Biochemist: Which surface of the target, a DUF4166 domain-containing protein from Actinomycetota, does this antibody Fv cover? Here are the starting sequences.

Target: MQRSAPRETDAAPQLDGHWAVERRGGLLPPLIGVRKRIAGDRGVTVVGPLPGVPFRVHGLELRYEAPLSGFVDRLVPEVGGFSGRAFFHGFEYGTFALTKLERGERGVRS

Antibody: VH: QITLKESGPTLVKPTQTLTLTCTFSGFPLNGKNLAVSWIRQPPGKALEWLASIYIYDIKRYNPSLKSRLTVTKDTSKNQVVLTMTNMDPVDTATYYCARTDDDVIDYWGQGTLVTVSS VL: DIQMTQSPSSLSTSVGDRVTITCRASQDILDELAWYQQKPGKAPKLLIYDATLLESGVASRFSGSGSGTDFTFTISSLQPEDVATYFCQQYFMDPITFGQGTKLEIK

Predicted complex (target, then binder):
Amino acid sequence: MQRSAPRETDAAPQLDGHWAVERRGGLLPPLIGVRKRIAGDRGVTVVGPLPGVPFRVHGLELRYEAPLSGFVDRLVPEVGGFSGRAFFHGFEYGTFALTKLERGERGVRS
Amino acid sequence: QITLKESGPTLVKPTQTLTLTCTFSGFPLNGKNLAVSWIRQPPGKALEWLASIYIYDIKRYNPSLKSRLTVTKDTSKNQVVLTMTNMDPVDTATYYCARTDDDVIDYWGQGTLVTVSS
Amino acid sequence: DIQMTQSPSSLSTSVGDRVTITCRASQDILDELAWYQQKPGKAPKLLIYDATLLESGVASRFSGSGSGTDFTFTISSLQPEDVATYFCQQYFMDPITFGQGTKLEIK
Repeated sequence: MQRSAPRETDAAPQLDGHWAVERRGGLLPPLIGVRKRIAGDRGVTVVGPLPGVPFRVHGLELRYEAPLSGFVDRLVPEVGGFSGRAFFHGFEYGTFALTKLERGERGVRS
Repeated sequence: QITLKESGPTLVKPTQTLTLTCTFSGFPLNGKNLAVSWIRQPPGKALEWLASIYIYDIKRYNPSLKSRLTVTKDTSKNQVVLTMTNMDPVDTATYYCARTDDDVIDYWGQGTLVTVSS
Repeated sequence: DIQMTQSPSSLSTSVGDRVTITCRASQDILDELAWYQQKPGKAPKLLIYDATLLESGVASRFSGSGSGTDFTFTISSLQPEDVATYFCQQYFMDPITFGQGTKLEIK
């Protein structure tokens, strides 16, 4: 057998959880310490103490809310997490990766 | 020993600006996820988060109140100051300052009741 | 905003009884929930964070469970000093929000 290809009926990717974000390309800053928290149809992008940036989840799209309306992340499943493409009003400006953080990896309290 | 204490007026007239000072001790505000936060509780109602201030003067505000709130700090005095403009009788509440570690509130001040009435 | 709904609003029970208080979030918040105790005339005190983790120095009779939208706080054997109001807090996203509290009394 060739390595089995994923079927079109593969279960929807599990987005719930805490995710580390790493820059892959484009106009994105280094994204050091950037995380996403996703639960159901809601999530937030955070970096340290800065105000979180909320978004809604629509399938594999993360659609940011005001004041960052017009920003959308589009996710594609990959081994170990997701790849993401960052868009502003339909123009891709960067790419990144999501890797799931487990409880012990989150640095829950310092 | 970690402590926080609120000070300021206990009676404010409608439309006036409230200024509260939090004096804290027993910790420096030097961790990136460590904050001094302001929370209030109107009589008989749930607690409401107002603002948090972190190292490097980074601030977070409750969006519903952001236009009325300013938080500042003086690290040399271990003080944080909350300013809330255009006070109204519905703002009558006990105001707390507290230490927040990664958004969990691990130490609270005793609170100060602020009454807004003419 | 994420609404936190506690049940019951008040509870009167006997020393030694098991106490259960629930908190329901209006959306999934993973495990980003804390429980606080506020004794009459005193400042609140953190008991439990991340839904299930006991804060250092807190008695082992206190515990928390749940994830997602439904969370439970338990006192395994009520003591006289546990008379207080208990409330939950979510910190999944801003604004940080709190339950309205549960007043616990001893018969």

Structural biologist: It covers a patch of strands and neighboring loops. The light chain lies over H18, R37 and A39 and reaches the basic tail containing R103, R106 and R109, while the heavy chain meets a nonpolar loop, P49, L50 and P51. Antibody residues take the prefix H: or L: and are numbered sequentially along each chain; target residues have no prefix. All the structures and effects here come from computation, not measurement.

Biochemist: What does H:R60→Y do?

Structural biologist: The predicted effect is strongly negative. In the parent sequence, meaning the best design so far, this CDR-H2 arginine rests against P51. Tyrosine often stacks well on proline, but this mutant has no reliable binding pose, so its contacts are unknown. Perhaps a rigid ring cannot follow the path of the flexible arginine.

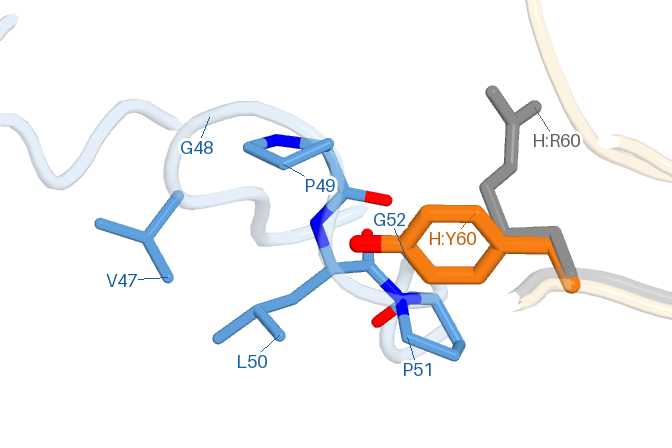
H:R60→Y is overlaid on the parent pose near P49, L50 and P51, with the old side chain in gray, the new one in orange and target residues in blue. Dashes in these pictures mark polar contacts in a single prediction; the text follows the consensus of the predictions, so the two can differ.

Biochemist: And L:Y91→P, in CDR-L3?

Structural biologist: Predicted binding is reduced. The tyrosine only grazes R37, and the proline mutant cannot be placed with confidence. With so little direct contact to lose, I suspect that proline distorts the loop or removes internal support from it.

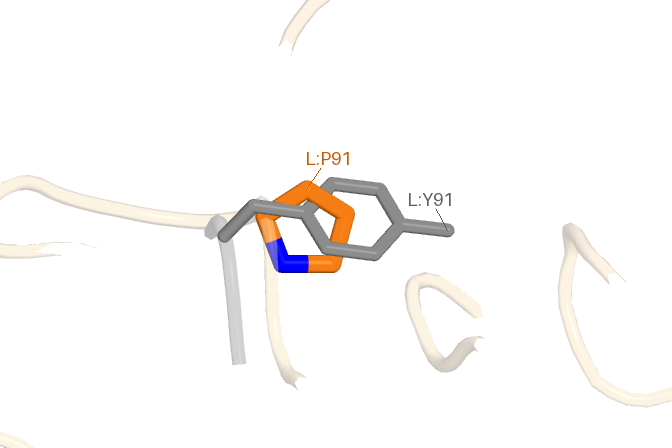
L:Y91→P is shown with no target residue close enough to draw.

Biochemist: What about its neighbor, L:F92→V?

Structural biologist: That mutant is predicted to bind much more weakly. The phenylalanine lies against R37 and A39 and makes a backbone hydrogen bond with R37. No dependable pose emerges with valine, whose short, branched side chain probably cannot cover the same stretch of strand.

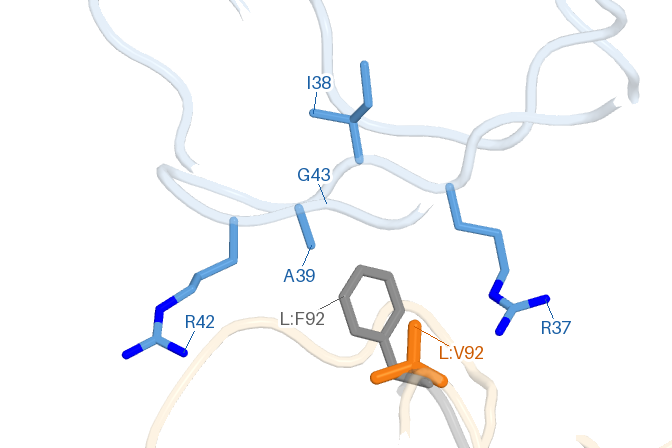
L:F92→V is superimposed on the parent pose beside R37, I38 and A39.

Biochemist: How does the framework mutation L:Y49→R fare?

Structural biologist: It is disfavored by the calculation. The tyrosine provides a surface for R109 to lie on. The mutant's placement is uncertain, but replacing that ring with a positive charge beside a target arginine plausibly trades packing for repulsion.

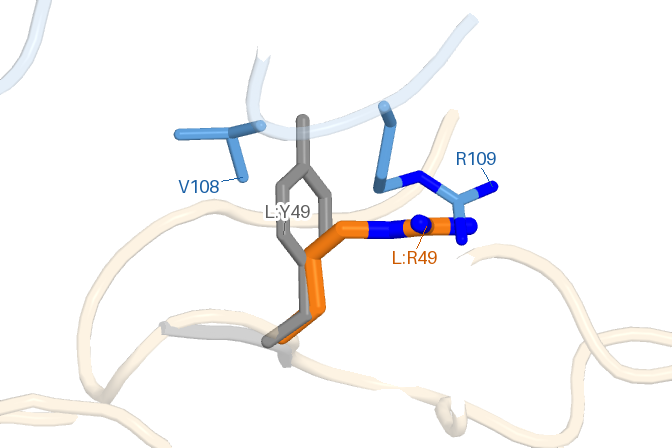
L:Y49→R is laid onto the parent pose next to V108 and R109.

Biochemist: Back in CDR-H2, what happens with H:R60→W?

Structural biologist: It is predicted to be damaging, though less so than tyrosine. Again there is no trustworthy pose to show what replaces the arginine's contact with P51. Since the larger ring does less harm, bulk alone seems not to explain the losses here.

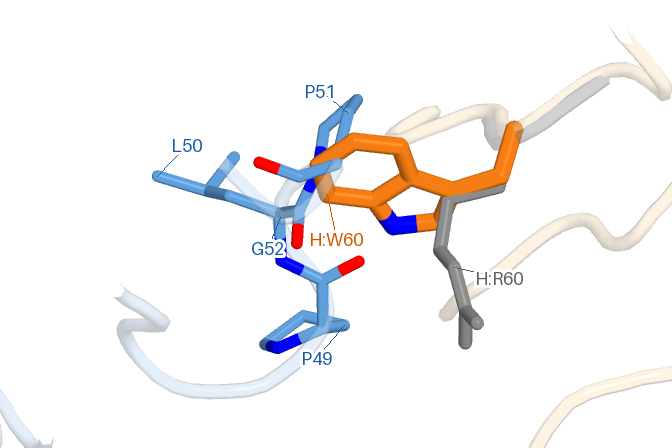
H:R60→W is overlaid on the parent pose alongside P49, L50 and P51.

Biochemist: What is the effect of L:Q27→D, in CDR-L1?

Structural biologist: The predicted effect is negative. The glutamine just brushes R42, so an acid might look attractive, yet the mutant has no well-defined pose. Its neighbor L:D28 already sits near the target's D16, and more negative charge may be unwelcome, but the contacts do not settle the cause.

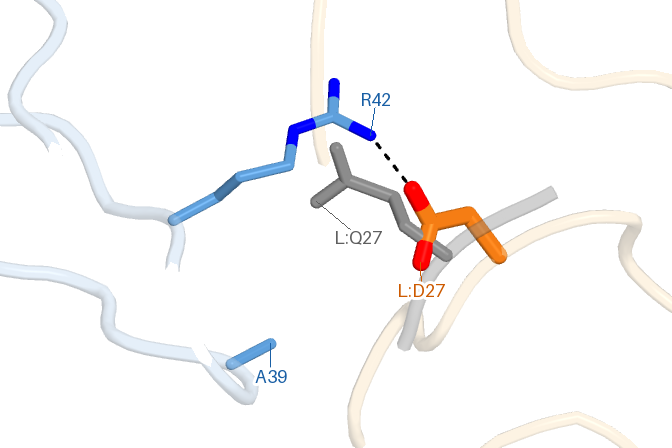
L:Q27→D appears with A39 and R42.

Biochemist: And H:K32→F, in CDR-H1?

Structural biologist: This mutant is predicted to bind more weakly. The lysine makes only glancing contact with P49, and the phenylalanine version cannot be positioned reliably. This may be an exposed rim position, where a flexible, charged side chain is more comfortable than a hydrophobic ring.

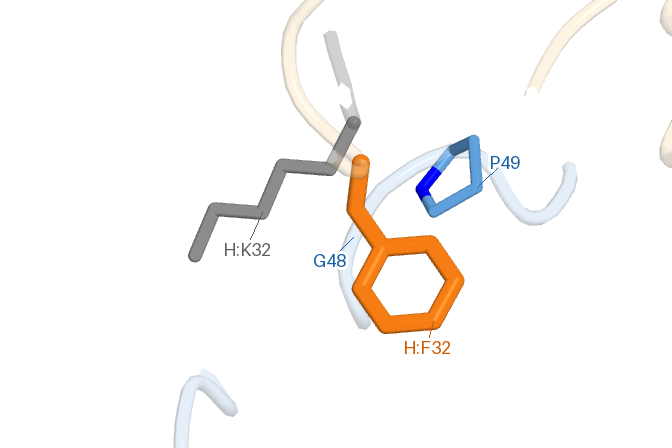
H:K32→F is shown beside G48 and P49.

Biochemist: What does the calculation make of L:D50→P?

Structural biologist: It disfavors the mutation. This CDR-L2 aspartate sits at the fringe of R103 and R106, and the proline mutant's contacts are unresolved. Proline both removes a charge complementary to the tail and restricts the backbone, and either could account for the loss.

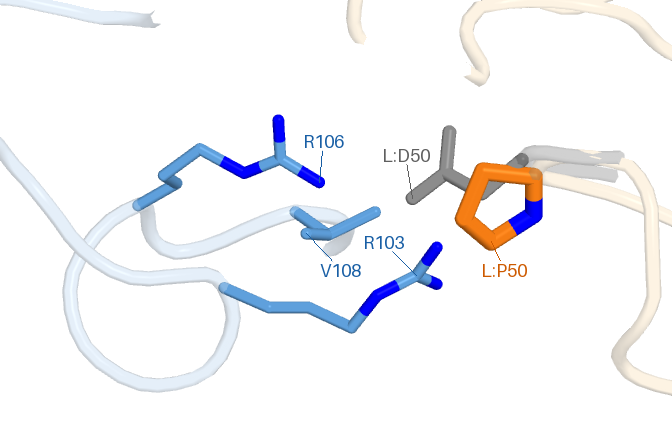
L:D50→P is superimposed on the parent pose near R103, R106 and V108.

Biochemist: How does H:K32→R compare with the parent sequence?

Structural biologist: Predicted binding is essentially unchanged. Where lysine skims P49, arginine skims both G48 and P49 without making a firm contact. That fits the idea of a rim position that accepts long, basic side chains. The parent sequence keeps its lysine.

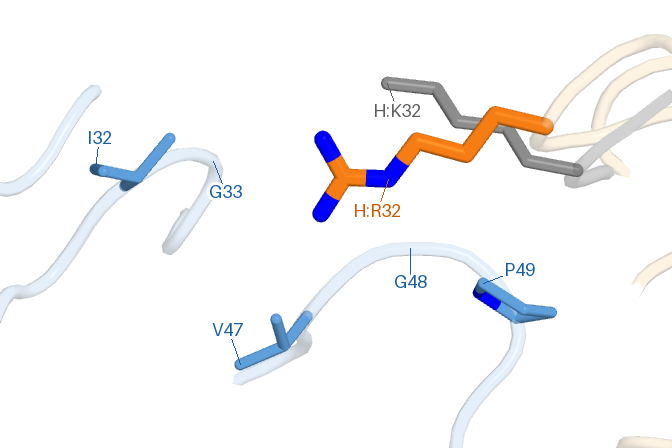
H:K32→R appears with V47, G48 and P49.

Biochemist: What about the charge reversal H:R60→D?

Structural biologist: Predicted binding is sharply reduced. The mutant yields no convincing pose, and aspartate is probably too short and polar to replace arginine against P51. With both aromatics also disfavored, I infer that the position suits some combination of length, flexibility and positive charge, although no salt bridge to the target explains a need for that charge.

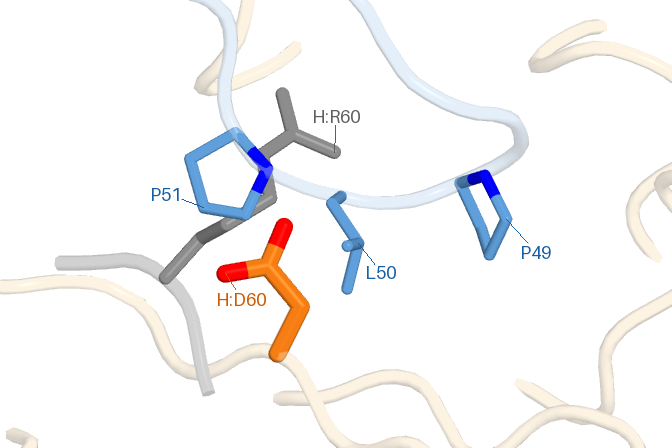
H:R60→D is shown with P49, L50 and P51.

Biochemist: In CDR-L1, what does L:L30→F do?

Structural biologist: It is predicted to be very damaging. The leucine nestles against G17, H18 and A39. Glycine and alanine let a side chain approach the target's backbone closely, so a larger ring may simply not fit, though the mutant's pose is too uncertain to confirm a clash.

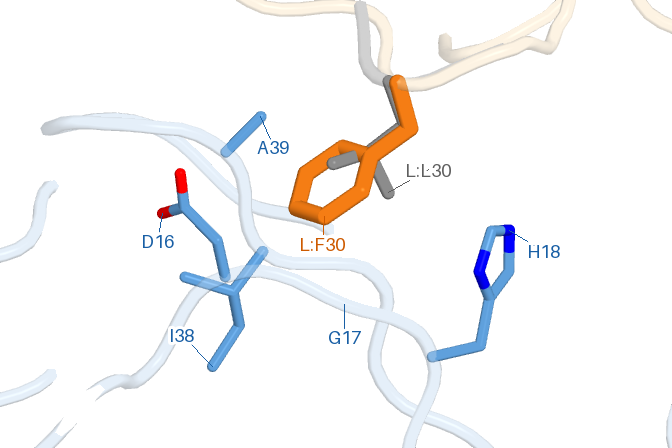
L:L30→F is laid onto the parent pose by G17, H18 and A39.

Biochemist: And L:L30→Q at the same position?

Structural biologist: The predicted effect is again strongly negative, with no reliable pose. Glutamine is closer to leucine in size, but it would bring a polar amide into the contact with G17, H18 and A39. Together, the two mutants suggest that this spot needs both leucine's shape and its nonpolar character.

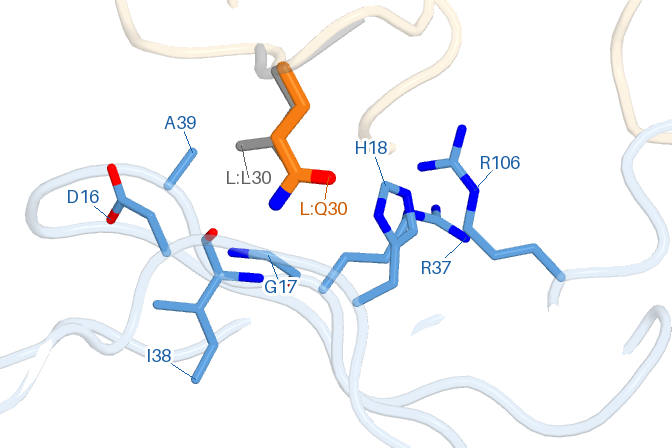
L:L30→Q is overlaid on the parent pose among D16, G17, H18 and A39.

Biochemist: What happens with L:T52→D, in CDR-L2?

Structural biologist: Predicted binding is improved. Threonine scarcely reaches R103, whereas aspartate forms a salt bridge with it. Nearby, L:D50 also gains a salt bridge with R106. The likely explanation is a better charge match between this acidic loop and the arginine-rich tail. The mutation becomes part of the parent sequence.

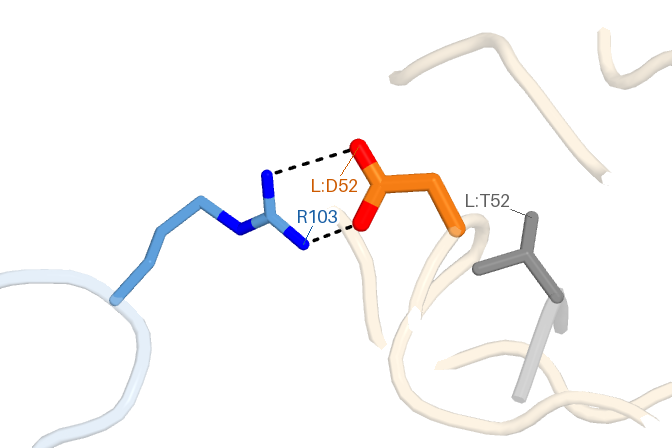
L:T52→D is shown next to R103.

Biochemist: On that background, how does L:F92→L fare?

Structural biologist: It is strongly disfavored by the calculation, so phenylalanine stays. In this parent sequence the ring spans R37, I38 and A39, alongside the backbone hydrogen bond with R37, while the leucine mutant has no clear placement. Since valine also loses heavily, hydrophobicity alone appears insufficient, and the broad, flat ring probably matters.

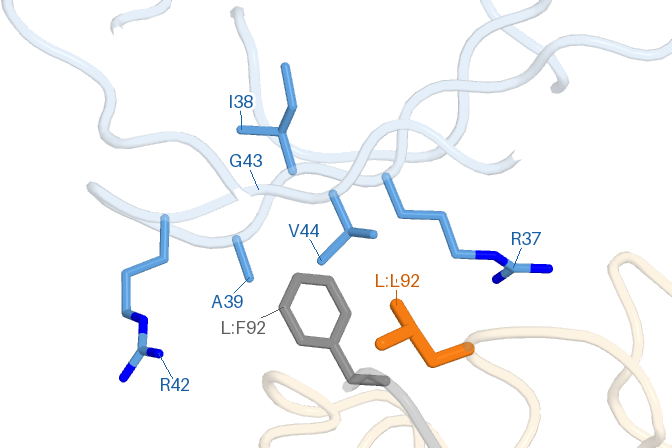
L:F92→L appears with R37, I38, A39 and G43.

Biochemist: What about H:A35→G, in CDR-H1?

Structural biologist: This mutant is predicted to bind more tightly, and it becomes the parent sequence. Neither alanine nor glycine makes a persistent contact with the target, and elsewhere L:L30 loses a contact with D16, so the contacts do not explain the gain. Removing the methyl group might let the antibody's loops settle differently, but that is conjecture.

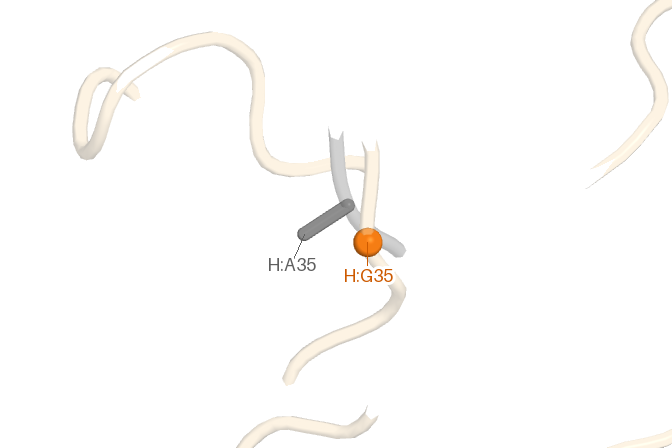
H:A35→G is shown with no target residue near enough to include.

Biochemist: What is the outcome of L:E32→D, in CDR-L1?

Structural biologist: It is predicted to be advantageous and is carried forward. Glutamate hydrogen-bonds to H18 and presses against H18 and R37. Aspartate keeps the hydrogen bond without that packing, and L:L30 regains its contact with D16. The shorter side chain may reach the histidine with less crowding, or have less flexibility to give up on binding.

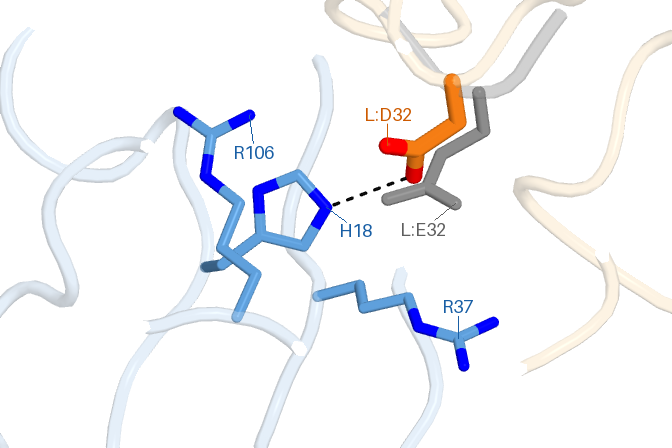
L:E32→D appears with H18, R37 and R106.

Biochemist: And H:V104→Q, in CDR-H3?

Structural biologist: It is predicted to be tolerated, with no clear gain. Valine lightly touches R109, glutamine has no consistent target contact, and H:D101 loses its packing against R109. Those contacts therefore seem to contribute little. The parent sequence retains valine.

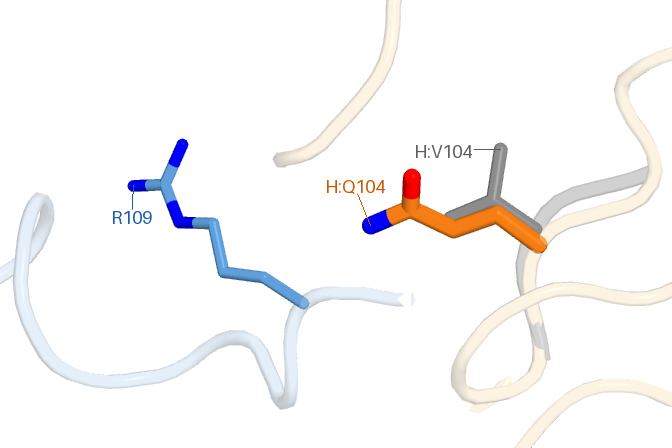
H:V104→Q is shown near R109.

Biochemist: Which design ranks highest overall?

Structural biologist: The one carrying H:A35→G + L:E32→D + L:T52→D. It is predicted to bind much more tightly than the starting antibody, and its interface is modeled with confidence.

Its sequences are: VH: QITLKESGPTLVKPTQTLTLTCTFSGFPLNGKNLGVSWIRQPPGKALEWLASIYIYDIKRYNPSLKSRLTVTKDTSKNQVVLTMTNMDPVDTATYYCARTDDDVIDYWGQGTLVTVSS VL: DIQMTQSPSSLSTSVGDRVTITCRASQDILDDLAWYQQKPGKAPKLLIYDADLLESGVASRFSGSGSGTDFTFTISSLQPEDVATYFCQQYFMDPITFGQGTKLEIK

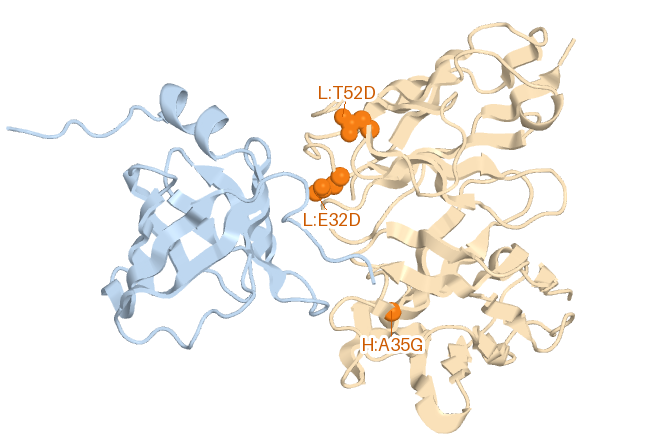
The whole complex shows the target in pale blue and the antibody in pale orange, with orange spheres marking H:A35→G + L:E32→D + L:T52→D.

Biochemist: So what does this target want from a binder?

Structural biologist: The predictions favor acidic side chains facing its arginines. In the top design, L:D31 pairs with R103 and R106, L:D52 with R103, L:E55 and H:D106 with R109, and H:D103 with R37. The ring of L:Y49 also supports R109. Of those acids, only L:D52 has its benefit isolated by a mutant.

On the strands, they favor closely fitted shapes: leucine at L:30 against G17, H18 and A39, phenylalanine at L:92 across R37, I38 and A39, and a short aspartate at L:32 to hydrogen-bond with H18. The loop from P49 to P51 is covered by H:Y54, H:I58 and H:R60, with arginine preferred over every replacement tried at H:60. Away from direct contact, glycine is favored over alanine at H:35.

The predictions argue most strongly against changing the size or polarity of L:L30, putting smaller aliphatic residues at L:92, or replacing H:R60. They also disfavor arginine at L:49, proline at L:50 or L:91, and phenylalanine at H:32. Even negative charge needs careful placement: aspartate is favored at L:52, where it has a definite arginine partner, but disfavored at L:27.